Changes to a minibinder against a Fido domain-containing protein

The target was a Fido domain-containing protein from Nitrosopumilales.

Target sequence: MIMSFFDGVLTPMDIIVVNRQFCEQLDEPYGLDDPEKLQEIVNEINSYNHLDDKEKAIQKACCLMAGLVFDQPFKNGNKRTSVAISLLLMRIHNYDIKGYKQEEKQKIFYELLENTMMKMEGDKTIRTDIEKFLRENITTI

Starting binder sequence: MTKEERKEALEEASEILEKGEETGNYSKFMRKARRMLKEKGLPPADFAVFFFLYEDGDDESRDKFINQ

Predicted structure:
């Protein structure tokens, strides 16, 4: 489990344990309402392992953010879980969001995720808005 | 990793990251903190949560997590 994560190979359990931690911090109950969706997200993330590092960082993060924030397979903590794991995955591939510690950048980023959560089923901008943000803000570390 | 070892490692990581902020070289110090925590055997879930709480969370949440 620990080795798979740092090799860029994800499992549903990797995401579940992070979500459980955030549920505890939010004082909210843990629940995985859609385990099949979570598995689909994980399978898609792992399907990107043949890409170069920059594309891996972008596509894995985009997939995870869109999947957790829009499809919400967990009862609670989907947004926090998506951010924490997406940033770690990008950083494993030596990329980051430029200026992420800056308060203004985080505000723009979280507004993007909030808007994604409110989109209608089938809206292609669920993925493309996240991807555009990442491409405009990605930097090497 | 014992509870005491985990707490000490996360406190050390926080000090490293604070130095990165103070010197204007956050990326360098993030890599250093990440390497140190990996060498000490911190589970990936704790990595993800710790960096999130350091960067996005409040002090109370971070302190609670460090002392788990």
């Amino acid at each position: 489990m620990i080795m798979s994560f740092f090799d860029g190979v994800l499992t549903p359990m990797d995401i579940i344990v992070v979500n459980r931690q955030f549920c505890e911090q939010l004082d909210e109950p843990y629940g995985l309402d859609d385990p099949e969706k979570l598995q689909e997200i994980v399978n898609e993330i792992n399907s990107y392992n043949h890409l170069d590092d920059k594309e891996k960082a972008i596509q894995k993060a985009c997939c995870l953010m869109a999947g957790l924030v829009f499809d919400q397979p967990f009862k609670n903590g989907n947004k926090r879980t998506s951010v924490a794991i997406s940033l770690l995955l990008m950083r494993i591939h030596n990329y980051d969001i430029k200026g992420y510690k800056q308060e203004e950048k985080q505000k723009i980023f979280y507004e993007l995720l909030e808007n994604t959560m409110m989109k209608m089923e089938g809206d292609k901008t669920i993925r493309t808005d996240i991807e555009k943000f990442l491409r405009e803000n990605i930097t090497t570390i | 990793m014992t509870k005491e070892e985990r707490k000490e490692a996360l406190e050390e990581a926080s000090e490293i990251l604070e130095k990165g902020e103070e010197t204007g070289n956050y990326s360098k110090f993030m890599r250093k903190a990440r390497r140190m925590l990996k060498e000490k055997g911190l589970p990936p879930a704790d990595f993800a949560v710790f960096f999130f709480l350091y960067e996005d969370g409040d002090d109370e949440s971070r302190d609670k997590f460090i002392n788990q």

Structures and outcomes alike were computed rather than measured, with each effect judged by comparing predicted interfaces.

In round 1, the binder change Pro44Ala was computed to be strongly unfavorable. Pro44, at the start of the binder's third helix, had rested against the target's Ile2, Phe5 and Phe6, and with alanine no reliable complex was predicted. The proline ring probably both fitted this hydrophobic patch and stiffened the helix entrance.

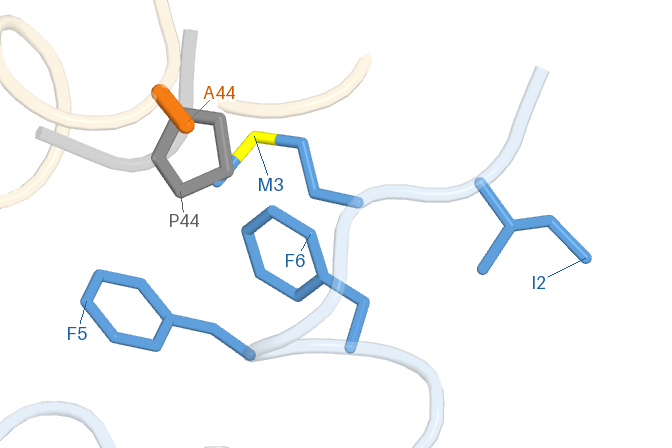
Pro44Ala is shown near target Ile2, Phe5 and Phe6, with the old side chain gray, the new one orange and target residues blue. Only one of the repeated predictions is pictured each time, with dashes for its possible hydrogen bonds; the description keeps to bonds found in a majority of the models.

Round 2 paired Ala45Lys with Phe52Leu, and computed binding fell sharply. On the third helix, Ala45 had touched target Val17, while Phe52 lay among target Phe22, Arg80, Val83 and Ala84. The variant could not be placed with confidence. A long, charged lysine beside valine, or a leucine underfilling the ring's space, could have been responsible.

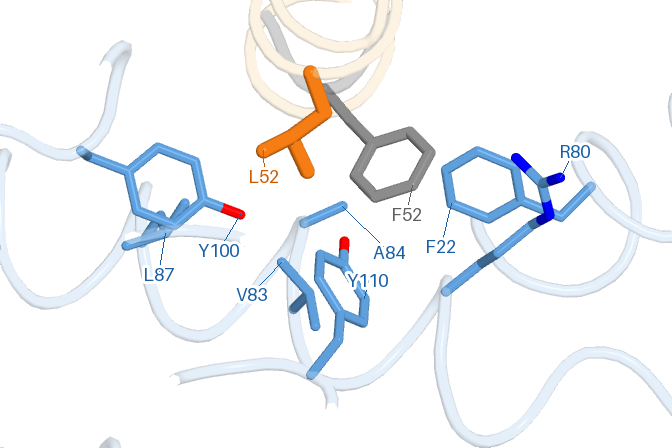
Phe52Leu, overlaid on the parent's pose, is shown with target Phe22, Arg80, Val83 and Ala84.

With Leu42Val, round 3 produced a better predicted binder. This loop leucine had only grazed target Ile2, and valine made no lasting contact. Elsewhere, binder Arg31 traded packing against target Ile141 for a hydrogen bond to its backbone. The local contacts did not explain the gain, but Val42 joined the parent sequence.

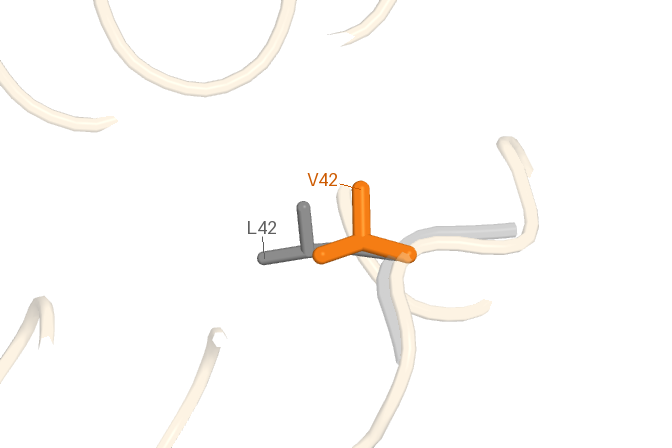
Leu42Val is shown, with no target residue near enough to draw.

Phe52Tyr, Glu55Arg and Asp56Thr, tried in round 4, were heavily disfavored by the calculation. No dependable pose remained. Besides the packing of Phe52, the parent had a salt bridge from Glu55 to target Arg91 and hydrogen bonds from Asp56 to target Tyr100 and Tyr110. Setting one arginine against another was a plausible cause, though the added hydroxyl at 52 or the loss of aspartate could also have mattered.

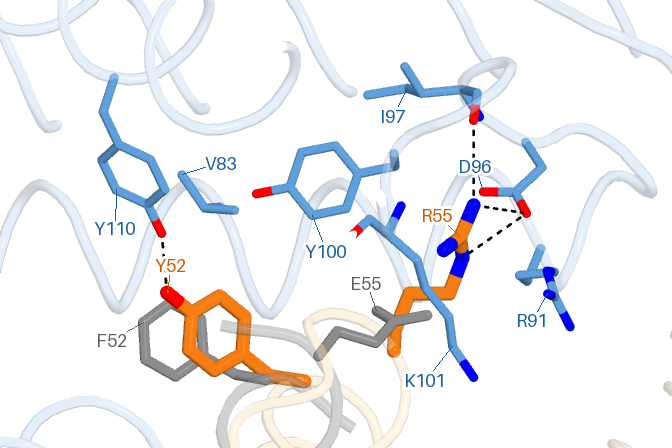
Glu55Arg and Phe52Tyr are shown with target Val83, Arg91, Tyr100 and Lys101.

Round 5 combined Arg31Lys, Leu53Phe and Glu55Asp, and computed binding went up. Leu53 had lacked a stable partner, whereas phenylalanine reached target Phe22 and Gln25, plausibly covering more surface. Asp55 kept the salt bridge to target Arg91 despite being shorter. Lys31, on the second helix, replaced the bond to the target's Ile141 backbone with one to Asn94 and packed against Ile141. Binder Asp46 gained a hydrogen bond to target Gln21, while Asp56 lost its bonds to both tyrosines. No single change could be credited, and all three were carried forward.

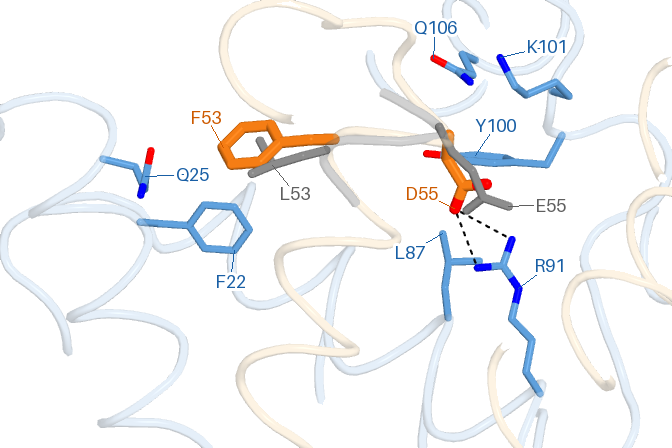
Glu55Asp and Leu53Phe are shown with target Phe22, Gln25, Arg91 and Tyr100.

After Tyr26His, Lys28Phe and Ala45Gly in round 6, the design was much less likely to bind, by the model. Histidine lost the contact Tyr26 had made with target Lys101, and Phe28 found no partner where lysine had brushed target Ile141. Gly45 gave up target Val17 and only skimmed Val18. Removing alanine's methyl group may have cost both packing and helix stability.

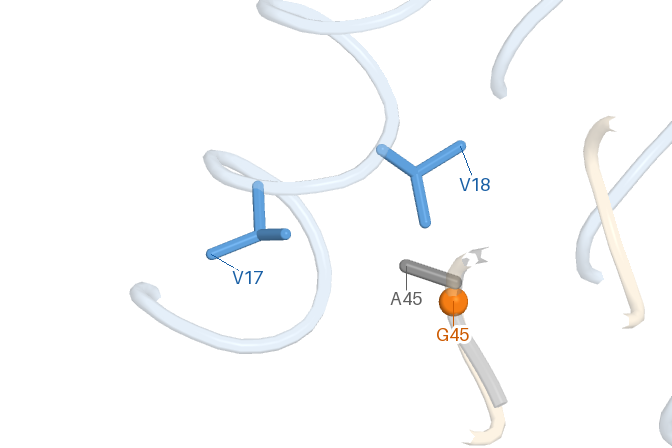
Ala45Gly is shown beside target Val17 and Val18.

Round 7 brought Glu21Thr, Phe47Ser and Phe65Val, giving a far poorer predicted binder. Neutral threonine could not keep the salt bridge from the binder's first helix to target Lys101. Small, polar serine lost the hold of Phe47 on target Phe6 and Leu88. Val65, on the fourth helix, still met target Gln25, so the other two changes seemed likelier causes.

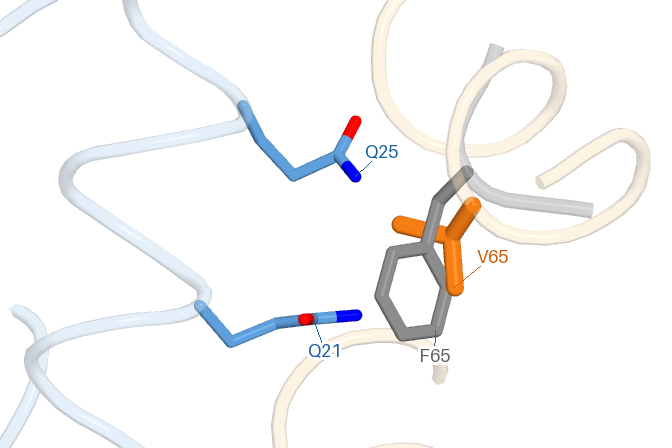
Phe65Val is shown with target Gln21 and Gln25.

In round 8, Phe53Glu with Lys64His sent computed binding steeply down. The model no longer settled on a trustworthy complex. Lys64 had been only in marginal contact with target Gln25 and Asp27, but Phe53 had lain against target Phe22 and Gln25. Exchanging that ring for a carboxylate, which is costly to bury, was the more probable explanation.

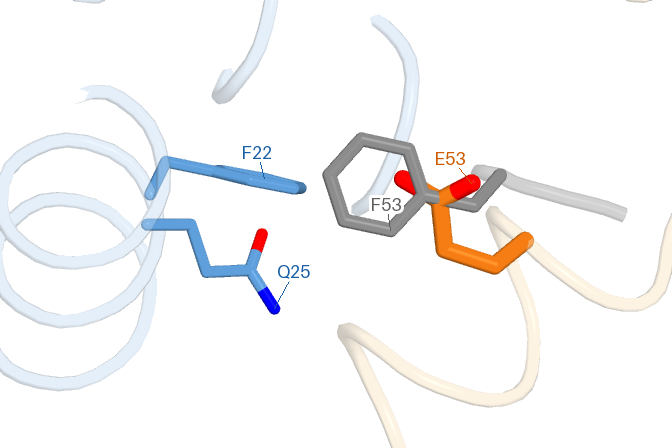
Phe53Glu is shown with target Phe22 and Gln25.

Round 9 tested Phe47Tyr, and computed binding stayed about level. Tyrosine sat against target Phe6 and Leu88 just as phenylalanine had, suggesting room for a hydroxyl but no reward for it. The parent sequence kept Phe47.

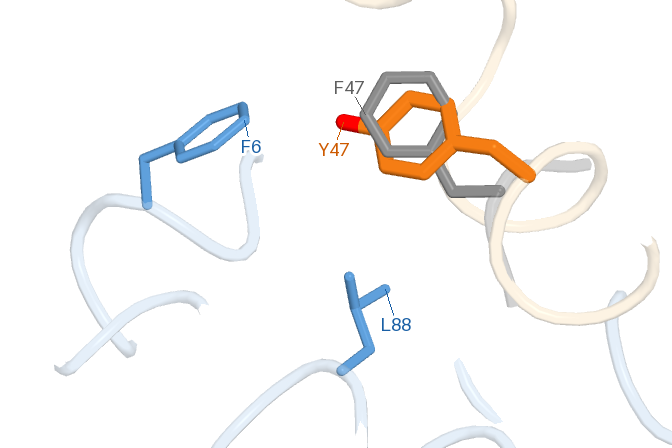
Phe47Tyr is shown with target Phe6 and Leu88.

The round 10 changes, Lys28Val, Ala48Gly and Phe52Met, were computed to be very unfavorable. The binder's position became uncertain. Lys28 had been peripheral, but Ala48 had fitted against target Val18 and Ala84, one helical turn from Phe52. Glycine and flexible methionine may have hollowed out this central packing. Like the earlier replacements of Phe52, this one came with other changes, so its own cost remained unknown.

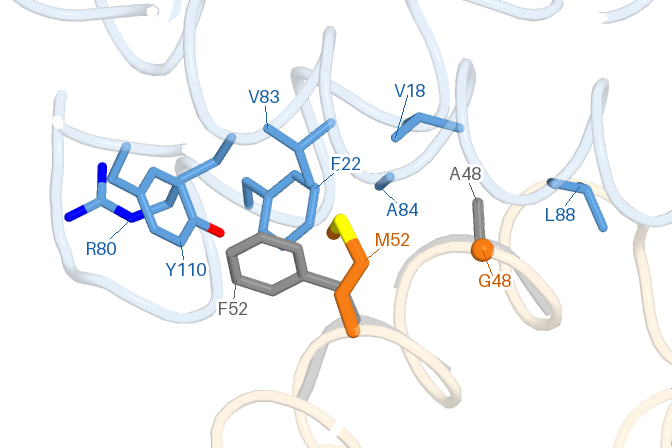
Phe52Met and Ala48Gly, overlaid on the parent's pose, are shown with target Val18, Phe22, Val83 and Ala84.

Glu18Arg and Asp56Met, in round 11, were favored by the calculation. Position 18, on the first helix, made no consistent target contact with either residue. Asp56 had by then only brushed target Gln106, whereas methionine packed against both Gln106 and Tyr110. A longer, nonpolar side chain plausibly suited the tyrosine ring, although an indirect effect of Arg18 could not be excluded. Both entered the parent sequence.

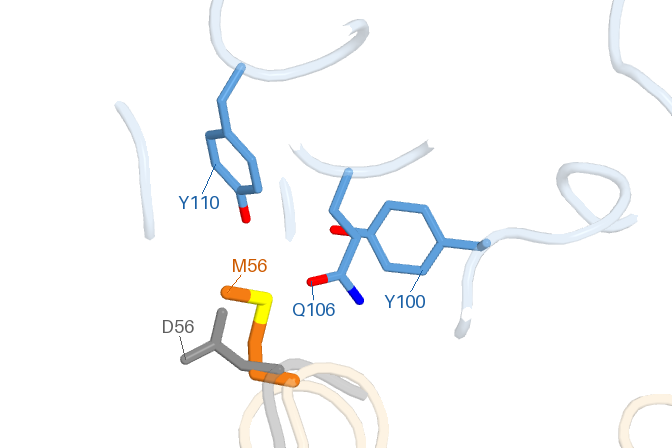
Asp56Met is shown with target Tyr100, Gln106 and Tyr110.

Round 12 introduced Ser27Leu, Pro43Ile and Lys64Ser, and the result was a poorer predicted binder. Leu27 touched target Arg91, Asn94 and Ile141 but gave up serine's hydrogen bond to Asp96. Ser64 formed a hydrogen bond to target Gln25 as binder Gln68 lost one, and loop position 43 stayed marginal. The added packing perhaps did not repay the lost bond or the lost rigidity of proline.

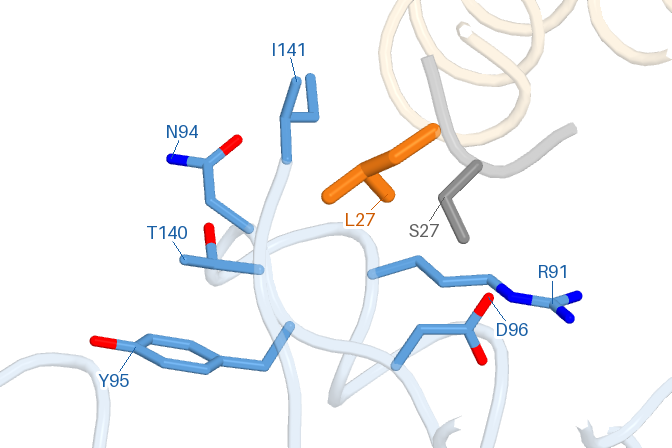
Ser27Leu is shown with target Arg91, Asn94, Asp96 and Ile141.

In round 13, Pro43Leu, Val49His and Tyr54Trp left the design far less likely to bind, by the model. No credible pose emerged. Val49 had nestled against target Gln21 and Phe22, where a larger, more polar histidine may not have fitted. Tyr54 had bonded to target Lys101 through its backbone and Pro43 had hardly touched the target, so their contacts offered little explanation.

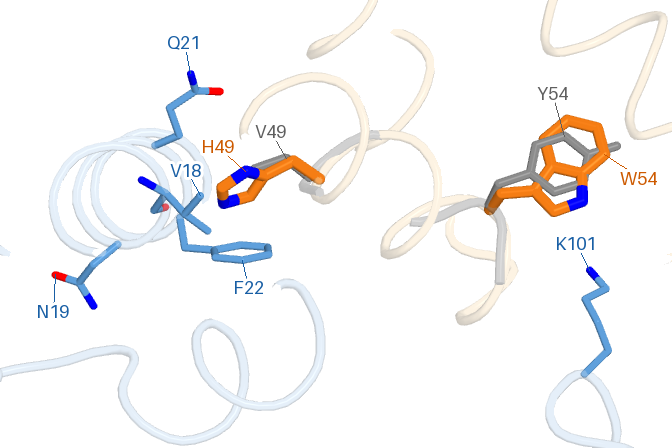
Val49His and Tyr54Trp, overlaid on the parent's pose, are shown with target Gln21, Phe22 and Lys101.

Round 14 made the changes Tyr26Phe, Phe47Glu and Phe51Ala, and computed binding dropped greatly. Phe26 lost contact with target Lys101, as histidine had, hinting that the whole tyrosine was useful. Glu47 kept target Leu88 but lost Phe6, placing a charge on a hydrophobic surface. Phe51 had only skirted target Leu88 and Arg91, and alanine merely grazed Arg91, though removing the ring could also have loosened the binder's fold.

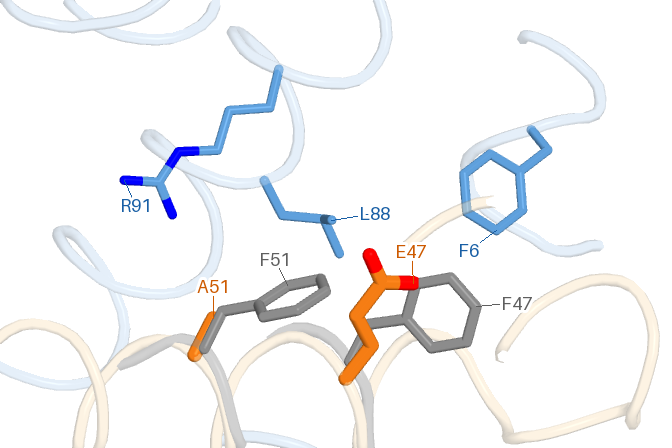
Phe47Glu and Phe51Ala are shown with target Phe6, Leu88 and Arg91.

For round 15, Glu21Asp with Phe47Ile was computed to be favorable. Aspartate gave up packing against target Lys101 but preserved the salt bridge, and isoleucine still met target Phe6 and Leu88, so an aromatic ring appeared unnecessary there. Binder Met30 gained contact with target Ile141, and Ala45 with Val18, while Ser27 and Lys31 lost their bonds to target Asp96 and Asn94. These mixed shifts did not clearly explain the gain. Both changes were kept.

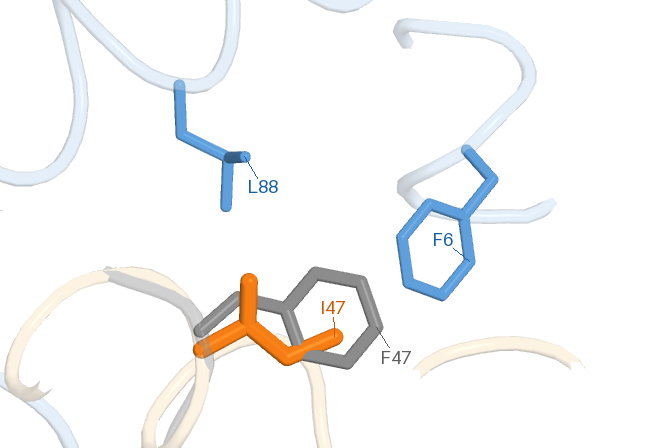
Phe47Ile is shown with target Phe6 and Leu88.

Round 16 tried Ala45Met, Ile47Leu and Val49Phe, which the calculation strongly disfavored. The complex could no longer be modelled reliably. Ala45 had lain against target Val17 and Val18, and Val49 against Gln21 and Phe22, so enlarging both may have pushed the helix away. Leucine in place of the isoleucine facing target Phe6 and Leu88 was chemically milder, but was not tested alone.

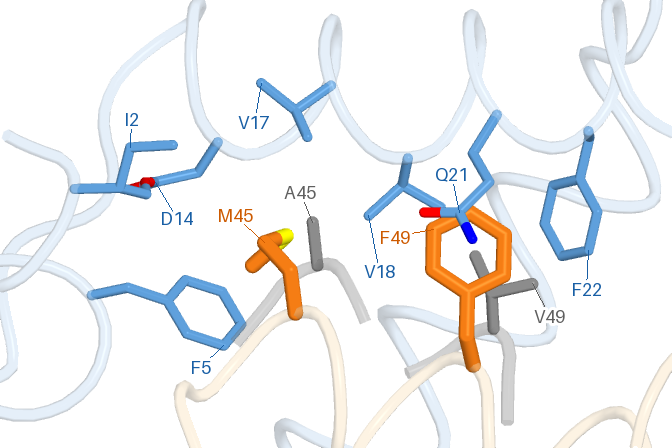
Val49Phe and Ala45Met, overlaid on the parent's pose, are shown with target Val17, Val18, Gln21 and Phe22.

The best design overall came from round 15. It carried Glu18Arg, Glu21Asp, Arg31Lys, Leu42Val, Phe47Ile, Leu53Phe, Glu55Asp and Asp56Met, and was a far better predicted binder than the start, with a confidently modelled interface.

Final binder sequence: MTKEERKEALEEASEILRKGDETGNYSKFMKKARRMLKEKGVPPADIAVFFFFYDMGDDESRDKFINQ

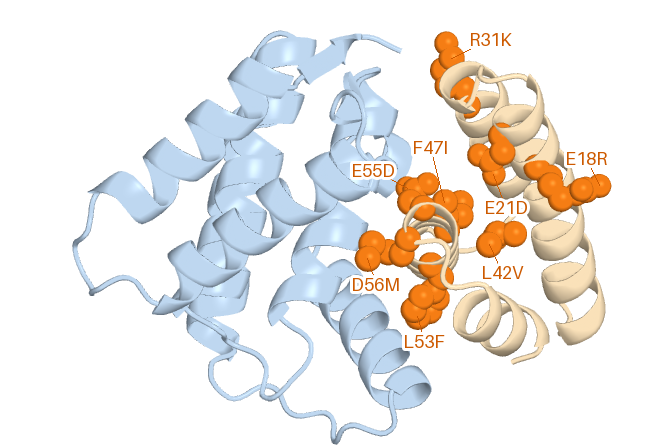
The whole final complex is shown with the target pale blue, the binder pale orange and side chains that differ from the start as orange spheres.

The predictions favored a binder whose third helix carried the interface with closely sized nonpolar side chains. They favored Pro44 against target Phe5 and Phe6, and a sizeable hydrophobic residue at 47 against target Phe6 and Leu88. Small Ala45, Ala48 and Val49 suited the target surface formed by Val17, Val18, Gln21, Phe22 and Ala84. The preferred designs also had phenylalanines at 52 and 53 by target Phe22, and Met56 against target Tyr110. Around this core, they kept acidic residues at 21 and 55 for target Lys101 and Arg91, and Tyr26 beside that lysine.

The predictions argued against alanine at 44, bulk at 45 or 49, glycine at 45 or 48, replacing Phe52, serine or glutamate at 47, a charge at 53, and giving up either salt bridge. Apart from Pro44Ala, these warnings came from combined changes, so each remained an inference about a single position.